A lysine on a strand of the target, a eukaryotic CENP-V/GFA domain-containing protein, sets a positive charge among several leucines. Neighbouring loops and helices complete the site. The binder is an antibody Fv, with residues labelled heavy or light and numbered sequentially along each chain.

Target sequence: MEGLVTHKGGCHCGRVRWEVDAPASVVVLECNCSNCAMRRSTSFIVPEARFRLQPGSEEWLSLYTFGTHQAKHLFCKVCGICSYYKPRSIPDGVSVTVHCVDPGTLRDVQVKCFDGKNWEASLAASDISKLSKEEN

Starting binder: VH: QVQLVQSGAEVKKPGSSVKVSCKASGGSFRHTDIHWVRQAPGQGLEYLGYIFPLPSYTNYNEKFKGRVTITADKSTSTAYMELSSLRSEDTAVYYCARKSTRYGDYGLYYWGQGTMVTVSS VL: DVVMTQSPLSLPVTLGQPASISCRSSQSLLYDDGNDYLYWFQQRPGQSPRRLIYKVSNRSSGVPDRFSGSGSGTDFTLKISRVEAEDVGVYYCMQGLQLPITFGQGTKLEIK

Here is the predicted structure of the unmutated complex.
Amino acid sequence: MEGLVTHKGGCHCGRVRWEVDAPASVVVLECNCSNCAMRRSTSFIVPEARFRLQPGSEEWLSLYTFGTHQAKHLFCKVCGICSYYKPRSIPDGVSVTVHCVDPGTLRDVQVKCFDGKNWEASLAASDISKLSKEEN
Amino acid sequence: QVQLVQSGAEVKKPGSSVKVSCKASGGSFRHTDIHWVRQAPGQGLEYLGYIFPLPSYTNYNEKFKGRVTITADKSTSTAYMELSSLRSEDTAVYYCARKSTRYGDYGLYYWGQGTMVTVSS
Amino acid sequence: DVVMTQSPLSLPVTLGQPASISCRSSQSLLYDDGNDYLYWFQQRPGQSPRRLIYKVSNRSSGVPDRFSGSGSGTDFTLKISRVEAEDVGVYYCMQGLQLPITFGQGTKLEIK
């Protein structure tokens, strides 16, 4: 996996754990949708194939959806942390909460702010959709 | 390329149950909704509900009042729809469907071939 | 539930002539992202539904440019600029904003 680092992370209580292969320097998105704003969600997007949920974590996840029900917000049932979720606009991607990555493997974090109401236009003008693509 | 392959036609008696399968290939199964829609002969399309496989979450059309159960087997990438207490008006083609993988689309796009369920005495 | 009402329900058309199908929703389909969540499907006899149009006016891959969609809010239209023999079938609008997903009653297009 040249250019990729395996980052480990999860929720606060440790019941939800995962690994993700991503660069050491990531671009994170600050989404302003109502749920993301309330929890200050800041995440980077990877192809789902690069995200691996630890066996046994599944039973501790709770799903929340609203509005169009496209985004899938995944919370730990016990500690309430949303350590990853499925973004609404990028169906082949997983959004990883940057603050839930264990210390030691991230080097640089560049923050970009995106307006959730203009997400498609903002994404089309950026390289972020390429980070989640597994080309057909 | 997402493909959805459904189980074969069924003939059932009133009061029994039917379980239709939908095997998905291509794309993610664990974190993608599978939707169910039916169509009585000569009639329009009627939505039954969906499942999100992991964690398992279902949303059902209230019209079916607990007669429908949608499940998923992540190990085989297969969703199931079970309809109980069958009546003659449940005679229909049952479809599974998935939303497009295209950025910004959000709509149903991939459909199974349909499974005819006939309920007759 | 969002009620979707199509007009007409039966649409006999002369080959080569235009066709127009109306779809009205009981509630606005506009979401705060600026999109109307309205979709059009074609069902040929004996086949599964095929999606023609997503989000009002965007053609799905492989859909001929004689199909076009328009509208906003609660009123939407599917147009076929020049009907061909292969266009025979039933056309459905669908709203994808609220659960349960709901469909119009269908418009049966026939060549007369």

All structures and binding outcomes here are predictions from modelling, not measurements. Each step alters the baseline, the best design so far.

## Step 1: light Tyr31

What does light Y31S do in CDR-L1? Predicted affinity is lower. The tyrosine rests against target loop residues Gly67 and Thr68. The variant cannot be placed reliably, but serine is probably too small to cover that surface.

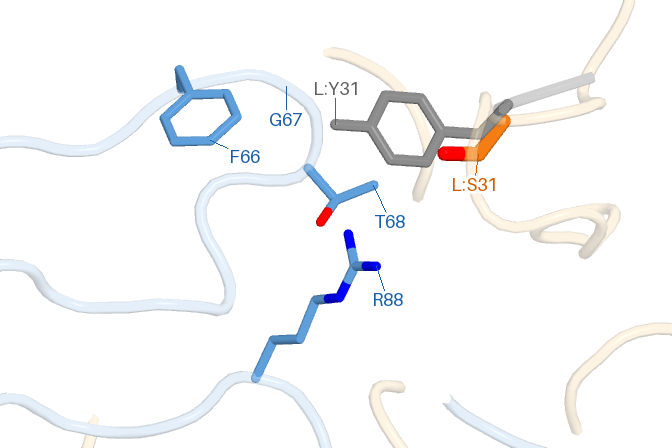
Light Y31S, with the old side chain gray, the new one orange, and target Gly67, Thr68 and Arg88 blue. Here and below, any dashes link polar atoms that lie close in one sampled model; only those that persist from model to model count as bonds in the text.

## Step 2: light Asp32

How does light D32Y fare next door? Predicted affinity is about the same, and the baseline stays. Aspartate only grazes target Lys117 and tyrosine finds no lasting contact, so there seems little to lose or gain.

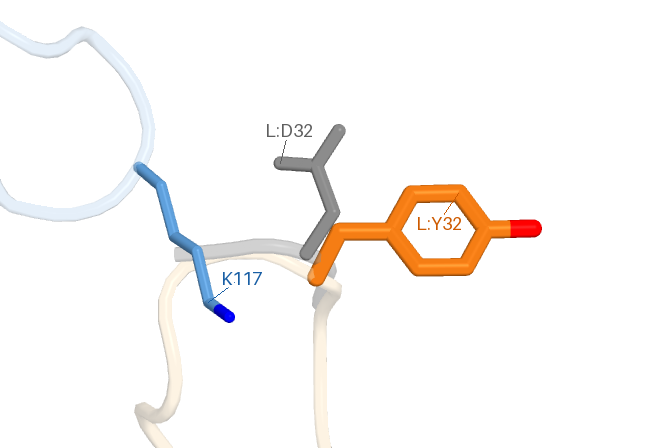
Light D32Y beside target Lys117.

## Step 3: heavy Arg102

What follows from heavy R102W in CDR-H3? The modelled interface deteriorates. Arginine merely brushes target Pro91, and the variant's placement is uncertain, so the contacts do not explain the loss.

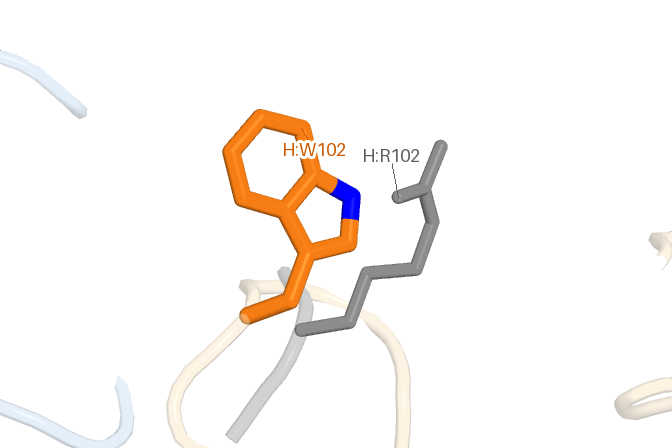
Heavy R102W, with no target residue near enough to draw.

## Step 4: light Asp32

Does light D32I make a difference? The score hardly moves, and aspartate is retained. Isoleucine, like aspartate, just skims target Lys117. With acidic, aromatic and aliphatic side chains faring alike, this position looks peripheral.

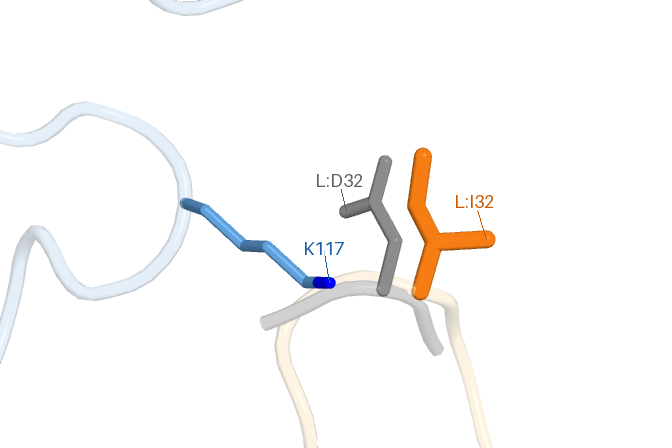
Light D32I beside target Lys117.

## Step 5: heavy Ser100

What about heavy S100Q in CDR-H3? It is inferior by the score. Serine scarcely reaches target Pro91, and the variant has no dependable model. Glutamine might crowd the binder's loop, but the contacts offer no explanation.

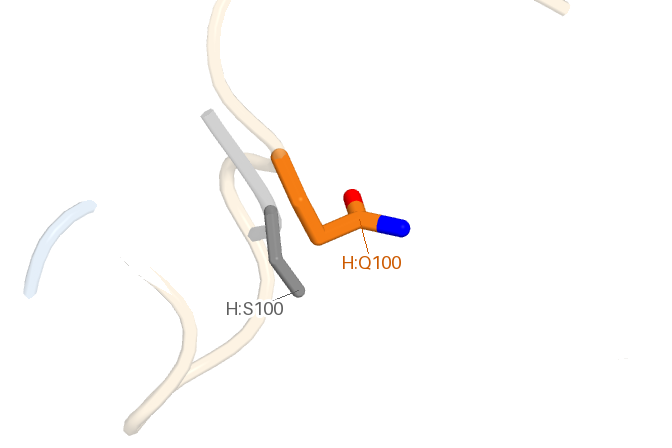
Heavy S100Q, with no target residue within drawing range.

## Step 6: heavy Tyr103

How does CDR-H3 take heavy Y103P? Predicted affinity is essentially unchanged, so tyrosine stays. It lies against target Ser89, Glu120 and Leu123 and hydrogen-bonds to the Glu120 backbone, whereas proline meets target Pro91. Heavy Tyr106 and light Asp33 gain contact with target Trp119, while heavy Tyr106 and light Tyr37 lose hydrogen bonds to target Arg88. The changes appear to cancel.

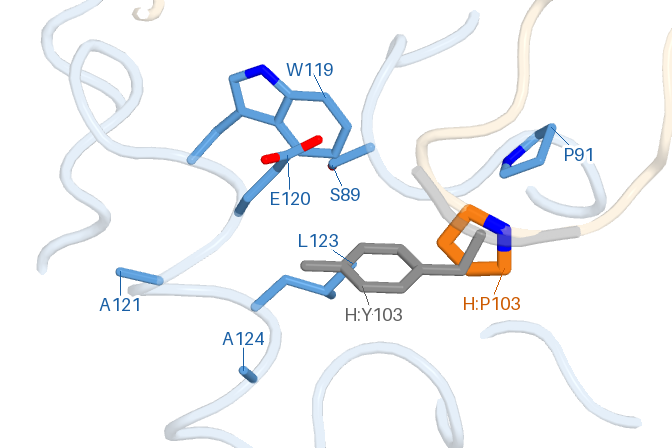
Heavy Y103P among target Ser89, Pro91, Glu120 and Leu123.

## Step 7: light Asp33

What happens when light D33E lengthens an acid in CDR-L1? Predicted affinity is lower. Aspartate forms a salt bridge with target Arg88 while sitting near the like-charged target Glu120. Glutamate's position is unresolved, though its extra reach could strain the bridge or increase the repulsion.

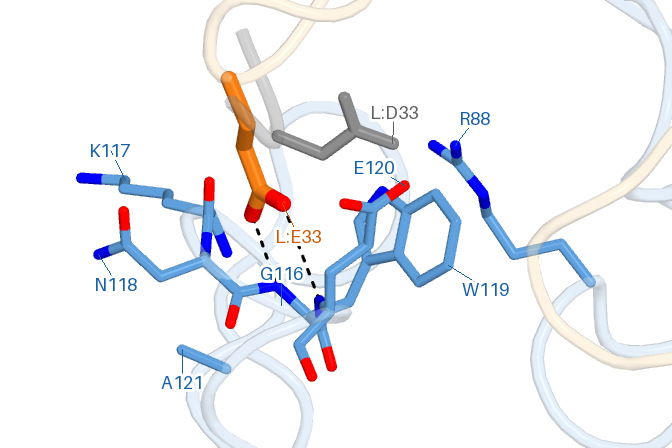
Light D33E near target Arg88, Trp119 and Glu120.

## Step 8: heavy His31

What does heavy H31Y do in CDR-H1? The modelled interface improves, and this becomes the baseline. Histidine lies against target Glu48, Tyr84 and Lys86, hydrogen-bonding to the first two. Tyrosine keeps that packing and the Tyr84 bond, gives up the Glu48 bond, and reaches target Leu74.

Elsewhere, heavy Tyr106 gains target Trp119, heavy Tyr103 leaves target Ser89, and heavy Tyr106 and light Tyr37 lose hydrogen bonds to target Arg88. The larger ring plausibly fills its partly hydrophobic niche well enough to outweigh the losses.

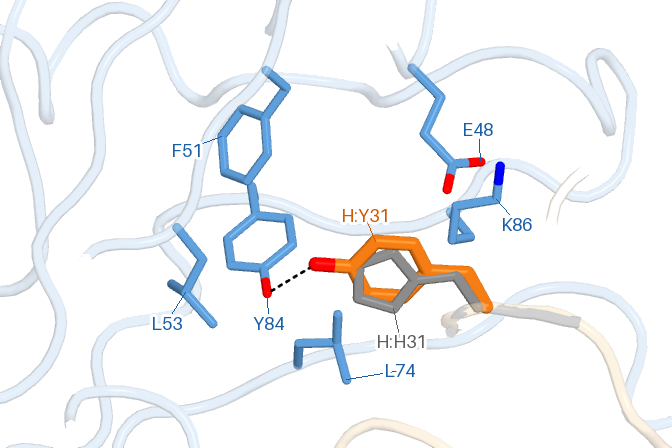
Heavy H31Y among target Glu48, Leu74, Tyr84 and Lys86.

## Step 9: heavy Asp33

How does heavy D33W fare in the same loop? Predicted affinity is far lower. Aspartate makes a salt bridge with target Lys72, the strand lysine. No reliable arrangement emerges for the variant, but tryptophan cannot pair with that charge as an acid does, and it needs more room.

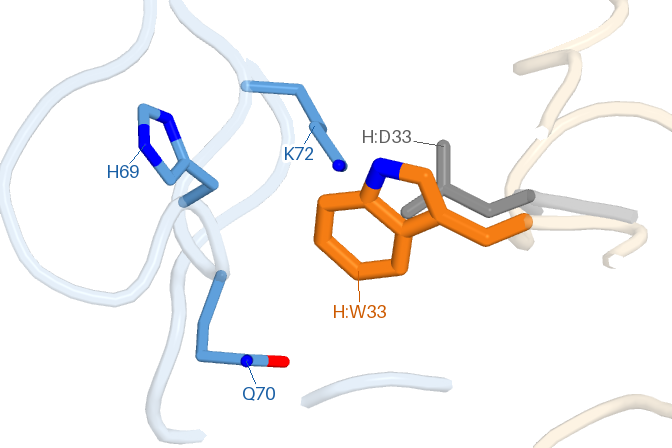
Heavy D33W laid onto the earlier design's pose, with target His69, Gln70 and Lys72.

## Step 10: heavy Tyr103

What does heavy Y103P do with heavy Tyr31 in place? It is superior by the score and joins the baseline. By now heavy Tyr103 packs only against target Leu123; proline keeps that contact and adds target Pro91. The substitution that was neutral in step 6 probably pays here because the tyrosine has less to give up.

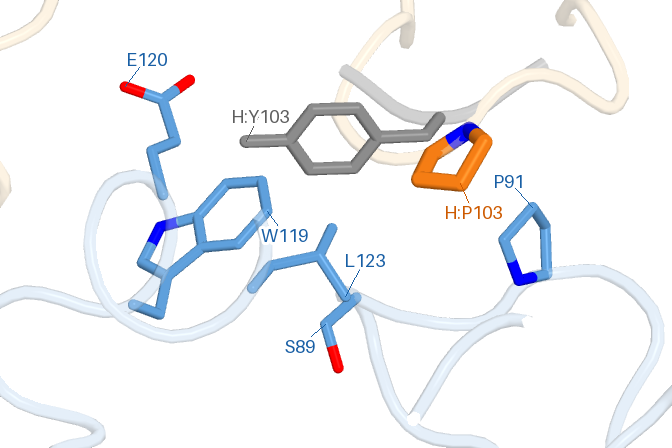
Heavy Y103P with target Pro91, Trp119 and Leu123.

## Step 11: heavy Leu54

What comes of heavy L54R in CDR-H2? The modelled interface deteriorates sharply. Leucine nestles against target Leu53 and Glu58. Arginine could in principle pair with that glutamate, but the variant has no trustworthy placement. A long, charged side chain may be a poor match for this leucine-rich patch.

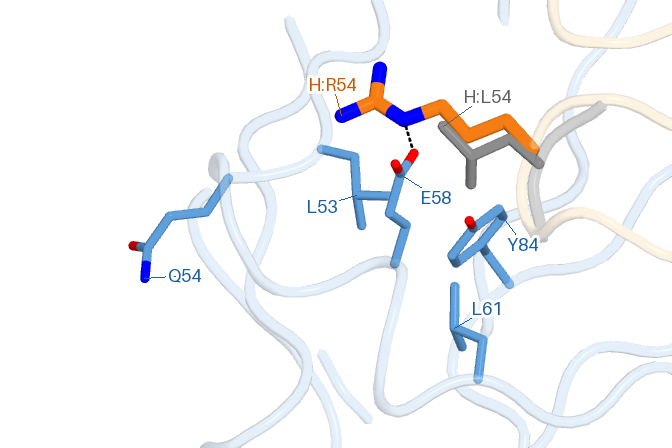
Heavy L54R near target Leu53, Glu58 and Leu61.

## Step 12: heavy Phe52

Does the hydroxyl added by heavy F52Y matter in CDR-H2? The variant is far inferior by the score. Phenylalanine presses against target Leu63 and Lys72. Where tyrosine would sit is unclear, but its hydroxyl may clash or be buried without a partner.

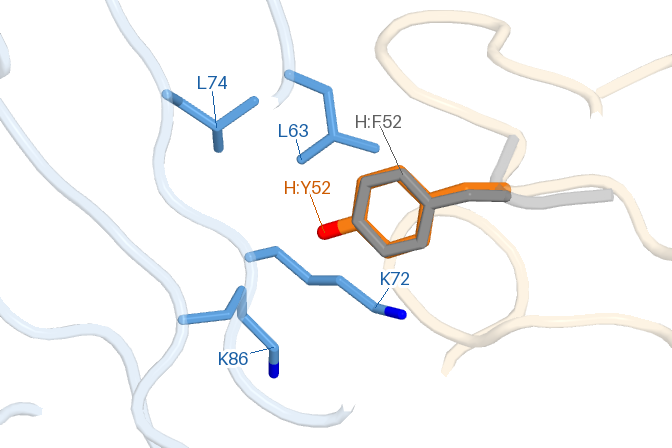
Heavy F52Y with target Leu63, Lys72 and Leu74.

## Step 13: heavy Asp33

And heavy D33Y? Predicted affinity is much lower. The acid that bridges to target Lys72 is gone, and the complex cannot be modelled with confidence. Both aromatic replacements remove charge and add bulk, so either effect could be responsible.

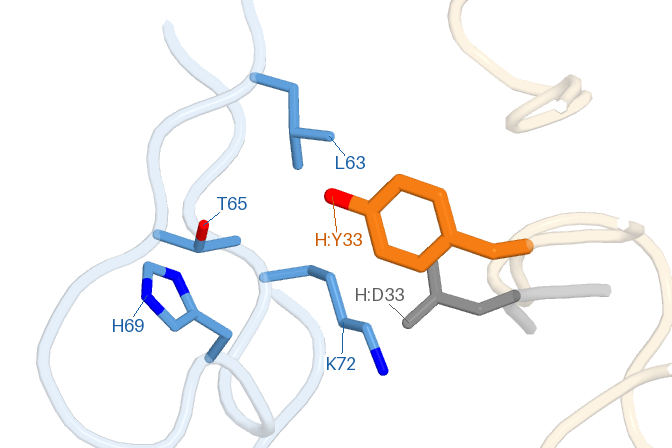
Heavy D33Y near target Leu63, His69 and Lys72.

## Step 14: heavy Tyr106

What is the effect of heavy Y106K in CDR-H3? The modelled interface deteriorates. Tyrosine touches target Gln70 and Trp119 and hydrogen-bonds to the backbone of target Arg88. Lysine keeps only Gln70, and its positive charge may be unwelcome near that arginine.

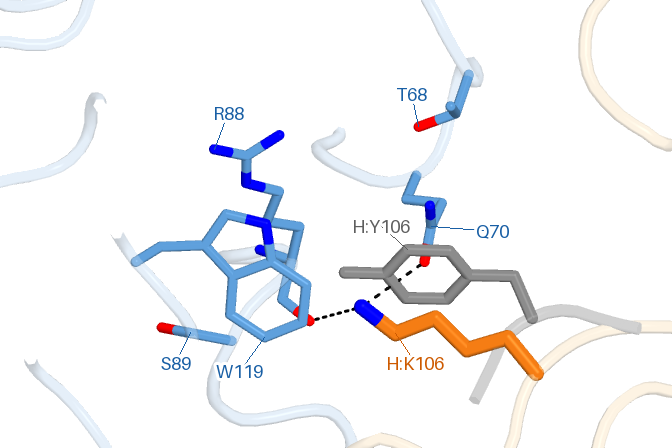
Heavy Y106K with target Gln70, Arg88 and Trp119.

## Step 15: heavy Tyr106

How does heavy Y106T compare with the baseline? It is about level by the score and is not adopted. Threonine also keeps only target Gln70, dropping the Trp119 and Arg88 contacts. Lysine's penalty therefore probably comes from its charge or length more than from losing the ring.

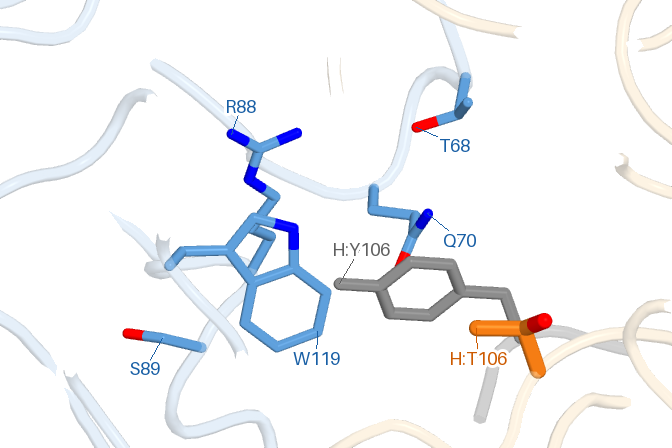
Heavy Y106T with target Gln70, Arg88 and Trp119.

## Step 16: heavy Tyr31

What happens with heavy Y31R? Predicted affinity is far lower. Tyrosine fits among target Glu48, Leu74, Tyr84 and Lys86 and hydrogen-bonds to Tyr84, while the arginine variant finds no convincing fit. The niche seems to prefer a ring, and repulsion from Lys86 may offset any attraction to Glu48.

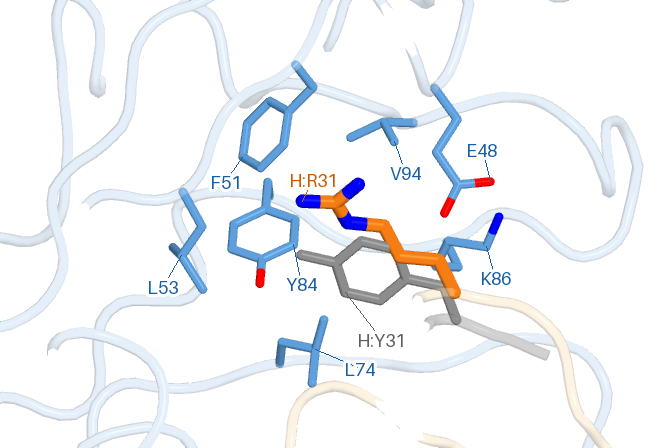
Heavy Y31R among target Glu48, Leu74, Tyr84 and Lys86.

## Step 17: heavy Pro55

What does heavy P55V do in CDR-H2? The modelled interface improves greatly, and the substitution is kept. Proline contacts target Leu61 and Leu74, valine only Leu61. Heavy Leu54 trades target Leu53 for Leu74, heavy Tyr31 leaves Leu74, and heavy Lys99 loses its hydrogen bond to target Gln70. These contacts alone do not explain so large a gain; removing proline's backbone constraint may let the loop settle better.

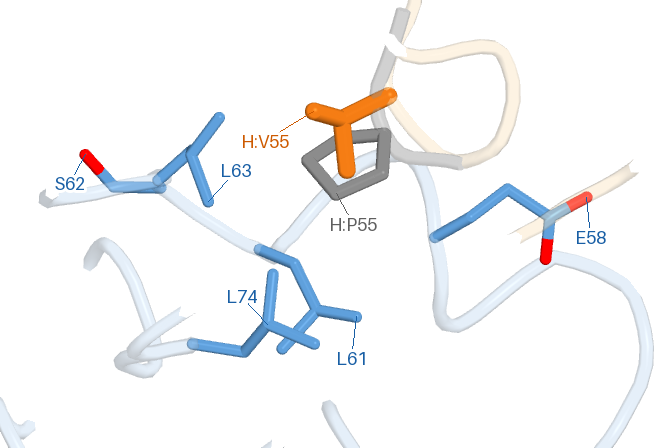
Heavy P55V near target Leu61, Leu63 and Leu74.

## Which design comes out ahead?

The best design carries heavy H31Y/P55V/Y103P, and its predicted affinity is far higher than that of the starting binder.

Final binder: VH: QVQLVQSGAEVKKPGSSVKVSCKASGGSFRYTDIHWVRQAPGQGLEYLGYIFPLVSYTNYNEKFKGRVTITADKSTSTAYMELSSLRSEDTAVYYCARKSTRPGDYGLYYWGQGTMVTVSS VL: DVVMTQSPLSLPVTLGQPASISCRSSQSLLYDDGNDYLYWFQQRPGQSPRRLIYKVSNRSSGVPDRFSGSGSGTDFTLKISRVEAEDVGVYYCMQGLQLPITFGQGTKLEIK

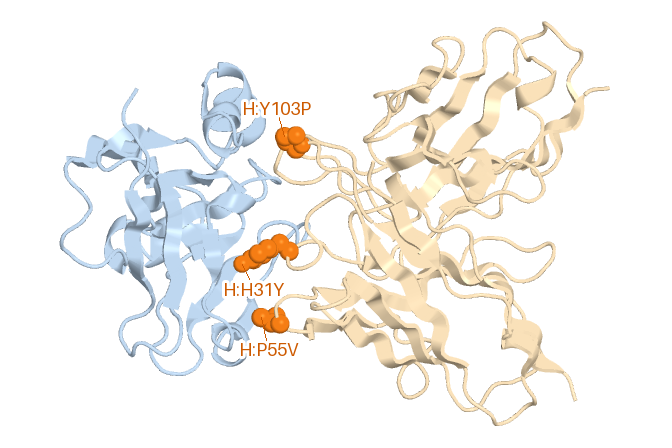
The final complex, with the target pale blue, the binder pale orange, and the side chains of heavy H31Y/P55V/Y103P as orange spheres.

## What does this target want from a binder?

The predictions favor a core built on CDR-H1 and CDR-H2: aspartate at heavy 33 to pair with target Lys72, phenylalanine at heavy 52 against target Leu63 and Lys72, and tyrosine at heavy 31 against target Glu48, Tyr84 and Lys86. Aliphatic side chains suit the strand leucines, with heavy Leu54 on target Leu74 and heavy Val55 on target Leu61.

Around that core, they favor tyrosine at light 31 over target Gly67 and Thr68 and, once heavy Tyr31 is present, proline at heavy 103 against target Pro91 and Leu123. Heavy 106 accepts tyrosine or threonine, and light 32 tolerates varied chemistry.

The substitutions to avoid most, by predicted cost, are aromatics at heavy 33, tyrosine at heavy 52, and arginine at heavy 31 or 54, even with a target glutamate nearby. The models also disfavor glutamine at heavy 100, tryptophan at heavy 102, lysine at heavy 106, serine at light 31 and glutamate at light 33.